The target was a lipocalin-like domain-containing protein from Acidihalobacter, with the sequence: MRAWYRGFGLLGLLGALLLGGCAAHNPLLGQWTFERYSGGGDLGSVLGGLAAPFSKGTTVEFTSSTMIVSQGDQKSRIAVDHYDIKGNRVTVWLKSTPSVIRAETYVVSDDGQSISHELAGSGMNEVFTRKPGA

The starting design was a 66-residue minibinder, with the sequence: MSSRFINRFAKAAGAAPGDDREEIKKNYKKLKKQAKKIDEKGSPDQKELAKEILKVLKEAFGFEDE

The target site included a largely hydrophobic helical stretch bearing Leu43, Val46, Leu47, Leu50, Pro53 and Phe54. Strands contributed both nonpolar side chains and polar ones, among them Gln71, Arg102, Glu104, His117 and Glu126, and a loop supplied Leu119 to Ser122. All structures and binding effects described here were computed, and none was measured experimentally.

The first candidate combined A15S, N27I and L57S, one edit in each binder helix. The starting design could not be placed reliably on the target, so the original residues had no assignable contacts. All told, the variant was predicted to bind about as well as the start. Its placement was also uncertain, and the starting design remained the parent, the best design so far.

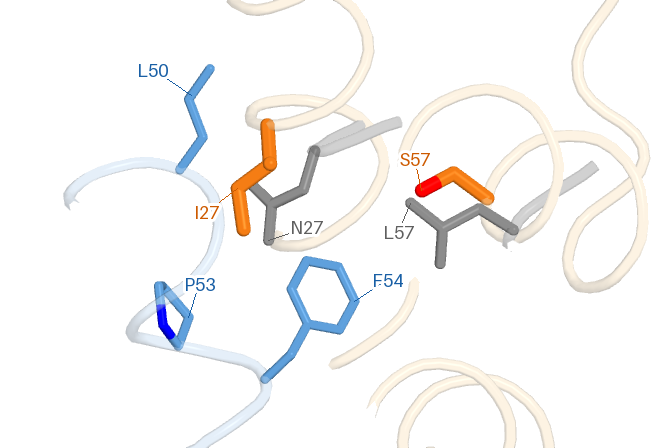
Close-up of N27I and L57S, with old side chains in gray, new ones in orange, and target Leu50, Pro53 and Phe54 in blue. Here and below, any dashes link polar atoms that lie close in one sampled model; some don't hold up in repeat predictions, and the text doesn't count them.

The next candidate carried M1Q, R4M and Q46L, again at positions without defined contacts. Swapped into the parent, these edits greatly boosted predicted binding and were kept. Binder Gln1 now lay against target Arg102, binder Met4 against target Ile78, Leu94 and Glu104, and binder Leu46 against target Gly40, Leu43 and Ser122. Nonpolar side chains on two separate patches may have anchored the binder, although no single edit could be credited.

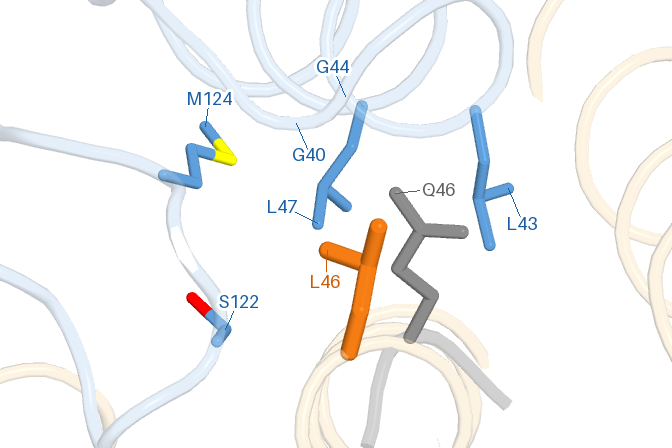
Close-up of Q46L with target Gly40, Leu43, Gly44, Leu47, Ser122 and Met124.

F9Q replaced a helix 1 ring that rested on target Ala51 and Phe54. Relative to the parent, modelled affinity was essentially neither raised nor lowered, and the edit was dropped. The binder shifted, bringing its Gln9 to target Gln74 and its Phe5 to target Val60, Met67 and Val69. The new contacts may have offset those lost.

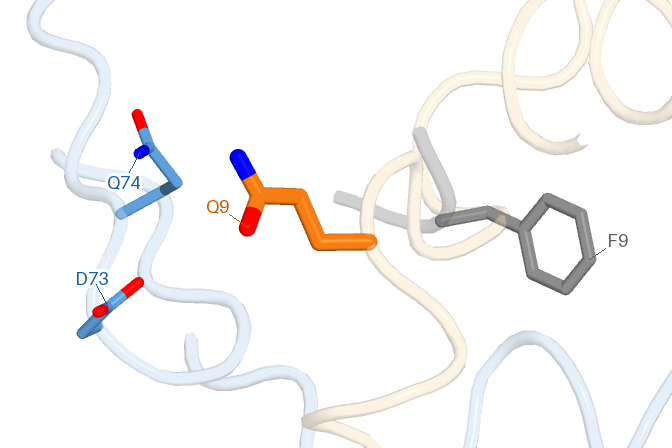
Close-up of F9Q with target Asp73 and Gln74, the old binder superimposed on the new pose.

A50G removed a helix 3 methyl group that grazed target Leu43 and Leu47. Carrying it, the binder was expected to attach about as firmly, and the parent stood. Binder Gly50 only brushed target Leu47, which binder Leu46 now also contacted. The methyl group apparently contributed little.

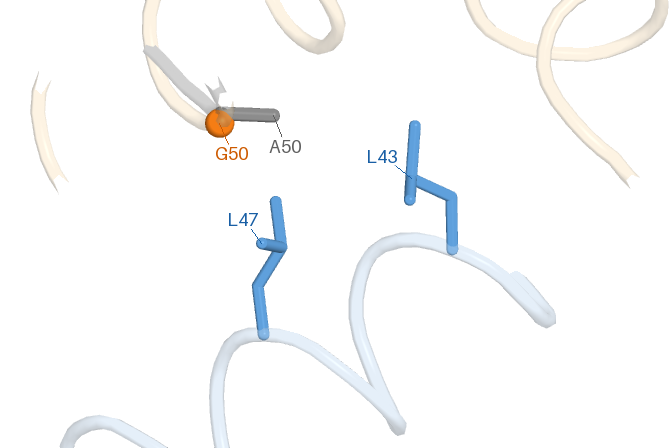
Close-up of A50G with target Leu43 and Leu47.

Q34E placed a negative charge on a helix 2 residue lying against target Val46. Overall, the variant was predicted to bind much as before and was not retained. The glutamate kept the same contact, which plausibly relied on the methylene groups common to both side chains.

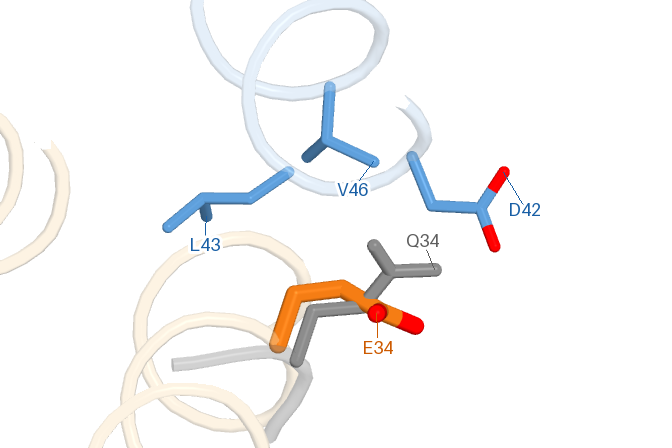
Close-up of Q34E with target Asp42, Leu43 and Val46.

M4G and I24A shortened two side chains, the first touching target Ile78, Leu94 and Glu104 and the second target Phe54. Introduced into the parent, the pair did not appreciably alter computed binding and was set aside. Binder Gly4 only skimmed target Arg102 and Glu104, while binder Ala24 still reached target Phe54. Gains elsewhere, including a hydrogen bond from binder Arg8 to target His117, may have compensated for the missing methionine.

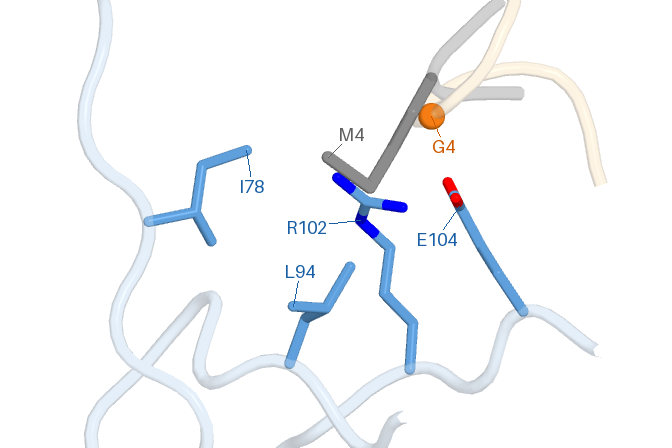
Close-up of M4G with target Ile78, Leu94, Arg102 and Glu104.

S43N altered a binder loop residue in marginal contact with target Ser122. Predicted affinity stayed near that of the parent, which was retained. The asparagine lay against target Ser122 and hydrogen-bonded to the target backbone at Gly121 and Ser122. Such bonds may have done little more than replace bonds to water.

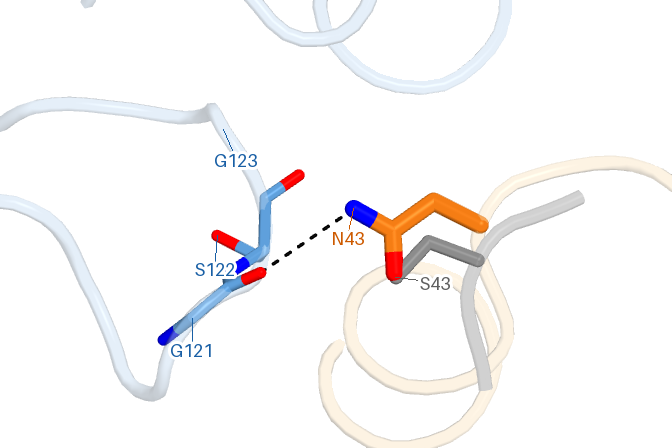
Close-up of S43N with target Gly121, Ser122 and Gly123.

I24K exchanged a branched helix 2 side chain on target Phe54 for a long, charged one. With this edit, the binder was expected to attach more firmly, and it became the parent. The lysine kept the contact, probably through its hydrocarbon stem, leaving its charge free to face water. Hydrogen bonds appeared from the binder's Phe5 backbone to target Glu104 and from binder Arg8 to target Tyr106 and His117, so the benefit may have come indirectly through better seating of helix 1.

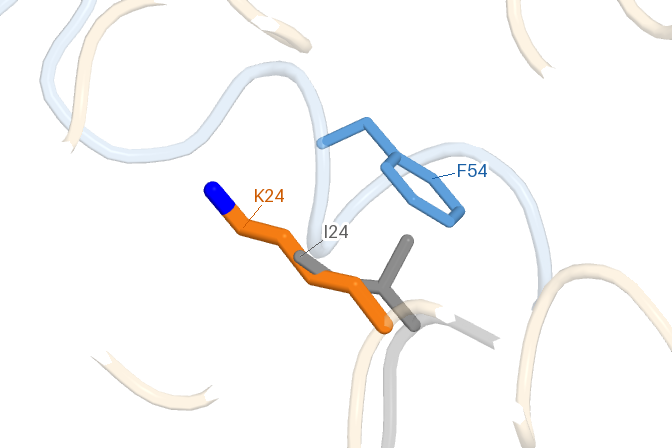
Close-up of I24K with target Phe54, the old binder superimposed on the new pose.

K24I reversed that edit and was paired with N27S; both outgoing residues touched target Phe54. All told, this candidate was predicted to bind more weakly and was discarded. Binder Ile24 stayed on target Phe54 and binder Ser27 met target Leu50, but the binder shifted and the recently gained helix 1 hydrogen bonds disappeared. This fitted a benefit from lysine at position 24, though the serine's share was unresolved.

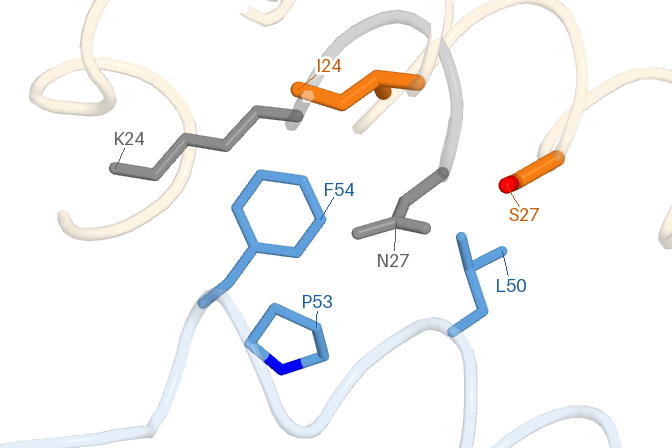
Close-up of N27S and K24I with target Leu50, Pro53 and Phe54.

N27R lengthened the helix 2 residue whose asparagine contacted target Phe54. Placed in the parent, the edit boosted modelled binding and was carried forward. The arginine extended across target Leu50, Pro53 and Phe54 and hydrogen-bonded to the backbone of that leucine, while binder Gln34 gained a bond to the target backbone at Leu43. Arginine probably suited this surface because its long stem could cover nonpolar side chains while its tip reached a backbone carbonyl.

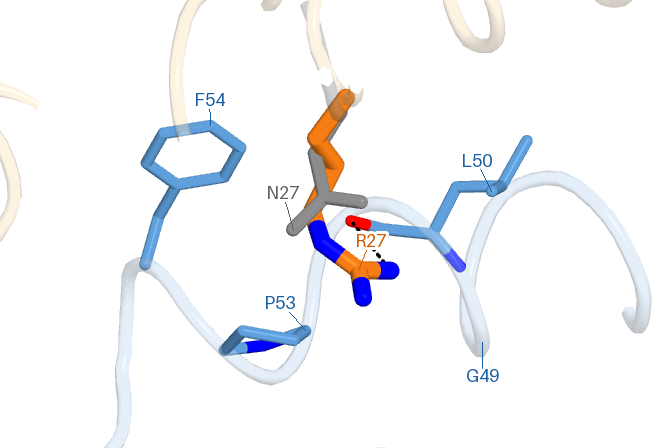
Close-up of N27R with target Gly49, Leu50, Pro53 and Phe54.

I6V and D45G followed. Binder Ile6 had no persistent target contact, whereas binder Asp45 rested on target Gly121 and Ser122. Computed affinity was about level with the parent's, and neither edit was kept. The valine likewise stayed off the target, the glycine scarcely reached the loop, and binder Leu49 picked up target Ser122. Binder Arg27 lost its hydrogen bond, suggesting that this bond alone did not account for the arginine's value.

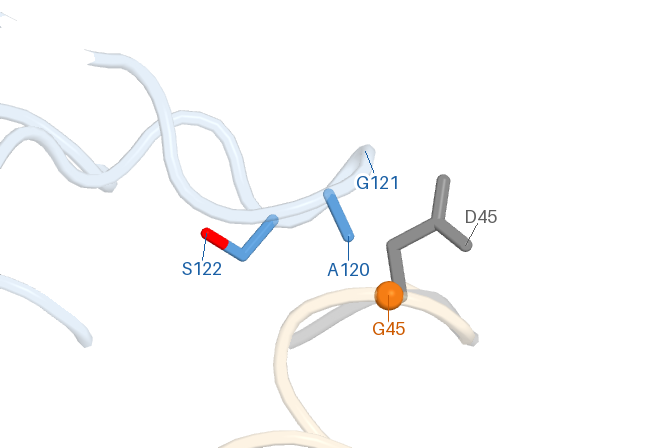
Close-up of D45G with target Ala120, Gly121 and Ser122.

M4L, R27Q and D45L were tried together. The methionine had touched target Ile78, Leu94, Ser96, Arg102 and Glu104, the arginine target Leu50, Pro53 and Phe54, and the aspartate target Gly121 and Ser122. Carrying these edits, the binder was expected to hold less firmly, and the parent stood. Binder Leu45 preserved the loop contacts, but binder Leu4 reached only target Leu94 and Arg102, and binder Gln27 only target Phe54. Shorter reach at position 4, position 27 or both was a plausible cause.

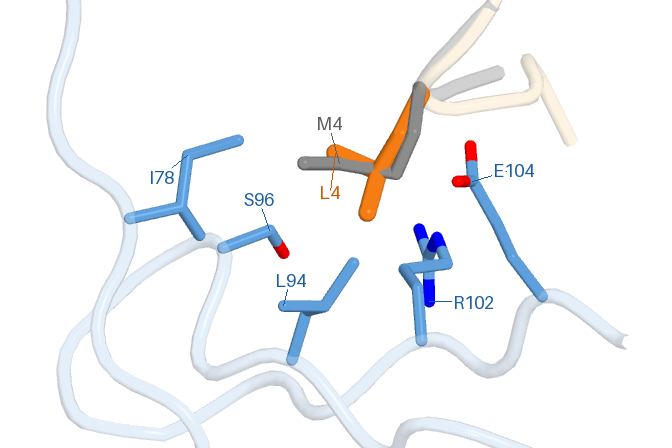
Close-up of M4L with target Ile78, Leu94, Ser96, Arg102 and Glu104.

K30A, Q34A and I38N altered one face of helix 2. The lysine had touched target Leu50, the glutamine target Val46, Leu47 and the Leu43 backbone, and the isoleucine target Leu43 and Leu47. Taken together, the edits gave weaker predicted binding and were dropped. The replacements touched only target Leu50, Val46 and Leu43, respectively, and the hydrogen bonds from binder positions 27 and 34 were gone. Two short alanines and a polar asparagine probably covered the hydrophobic helix less well.

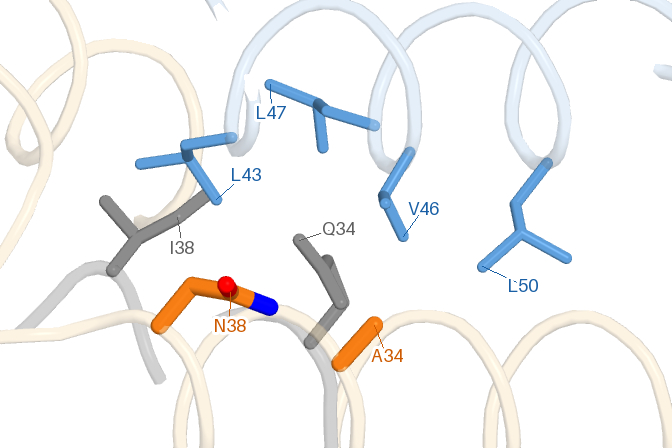
Close-up of Q34A and I38N with target Leu43, Val46, Leu47 and Leu50.

Another candidate combined K24N, Q34I and A50G. The lysine had contacted target Phe54, the glutamine had bonded to the target's Leu43 backbone beside Val46 and Leu47, and the alanine had rested on target Leu47. Swapped into the parent, the edits severely impaired modelled binding and were rejected. The asparagine kept its contact, the isoleucine met target Val46, Leu47 and Leu50 without the hydrogen bond, and the glycine only grazed its partner. Binder Met4 also lost target Leu94 and Ser96, and binder Arg8 its bond to target His117. Because A50G alone had been tolerated in an earlier parent, the other edits or the combination seemed likelier causes.

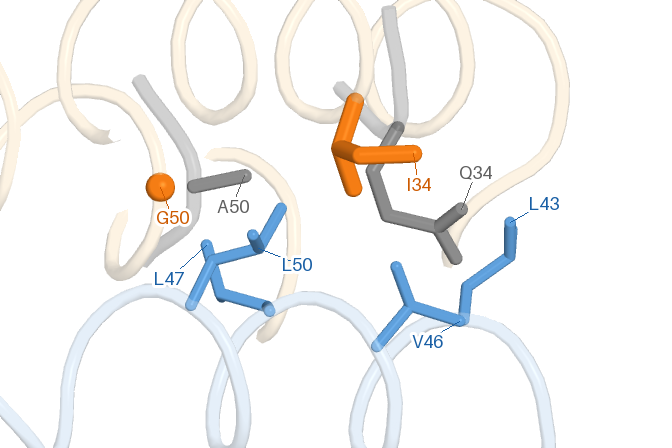
Close-up of Q34I and A50G with target Leu43, Val46, Leu47 and Leu50.

A16L, in the loop after helix 1, and K47L, in helix 3, replaced residues that had no consistent target contact. Relative to the parent, predicted affinity was raised, and both edits were adopted. Binder Leu16 settled against target Phe54 as binder Ala13 and Leu31 left it, while the binder's Leu47 stayed off the interface. A leucine against the aromatic ring offered the simplest explanation, but an indirect effect of K47L could not be excluded.

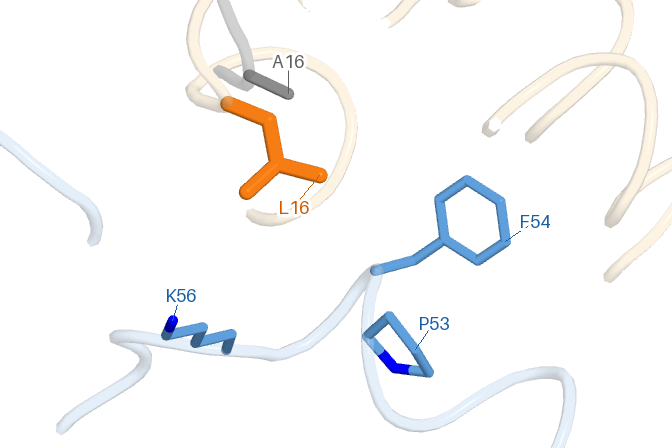
Close-up of A16L with target Pro53, Phe54 and Lys56.

F61Y added a hydroxyl to a helix 3 ring lying on target Phe54. The resulting binder was expected to attach with roughly equal firmness, and the parent was retained. The tyrosine preserved the contact, and binder Ala13 formed a backbone-to-backbone hydrogen bond with the same target residue. Either aromatic side chain appeared to serve.

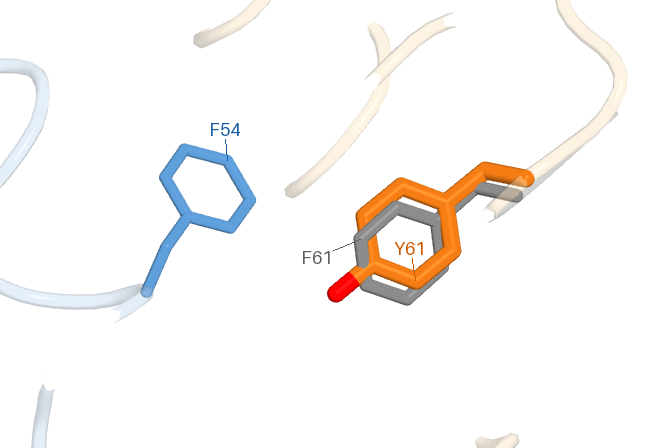
Close-up of F61Y with target Phe54.

S2Q, R27V and F61V were then combined. The serine had brushed target Arg102, the arginine had spanned target Leu50, Pro53 and Phe54 while bonding to the Gly49 backbone, and the phenylalanine had touched target Phe54. All told, the variant was predicted to bind more weakly and was not kept. Binder Gln2 lay against target Arg102, but binder Val27 lost both the hydrogen bond and target Pro53, and binder Val61 made no lasting contact. The valines were probably too short, although their effects were not separated.

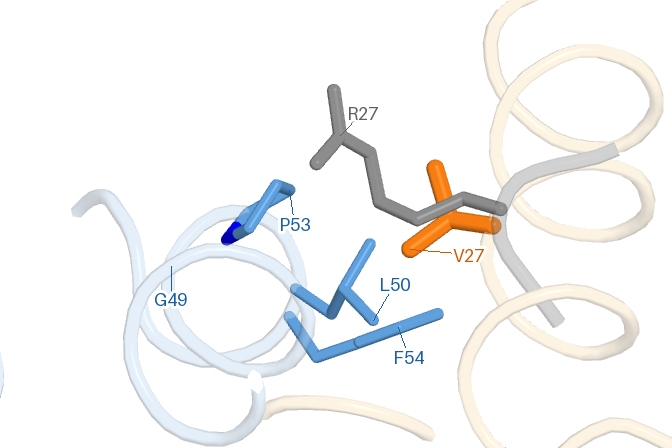
Close-up of R27V with target Gly49, Leu50, Pro53 and Phe54.

The best design overall carried M1Q, R4M, A16L, I24K, N27R, Q46L and K47L. It had a confidently modelled interface and was predicted to bind far better than the start. Its sequence was: QSSMFINRFAKAAGALPGDDREEKKKRYKKLKKQAKKIDEKGSPDLLELAKEILKVLKEAFGFEDE

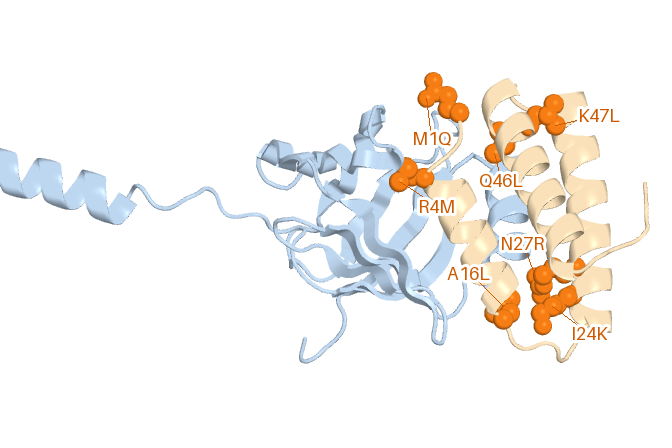
The whole final complex, with the target in pale blue, the binder in pale orange and side chains that differ from the start as orange spheres.

In sum, the predictions favored broad coverage of the target's hydrophobic helical stretch. Binder Phe9, Leu16, Lys24, Arg27, Leu57 and Phe61 surrounded target Phe54, while binder Lys30, Leu31, Gln34, Ile38, Leu46 and Ala50 covered the target from Leu43 to Leu50. The clearest preferences, each isolated by a single edit, were for long, positively charged side chains: lysine at binder position 24 and arginine at 27. Combined edits gave less direct support to leucines at 16 and 46, a long polar residue at 34, a hydrophobic one at 38 and an aromatic ring at 61. On the strands, binder Met4 and Phe5 supplied packing and binder Arg8 formed salt bridges with target Glu104 and Glu126, although Met4, like binder Phe9, had been replaceable in an early parent.

The predictions disfavored combinations that shortened binder Lys24 or Arg27, or that replaced binder Gln34 with a side chain unable to hydrogen-bond. Extra hydrogen bonds to the target loop at Gly121 and Ser122 brought no clear predicted gain.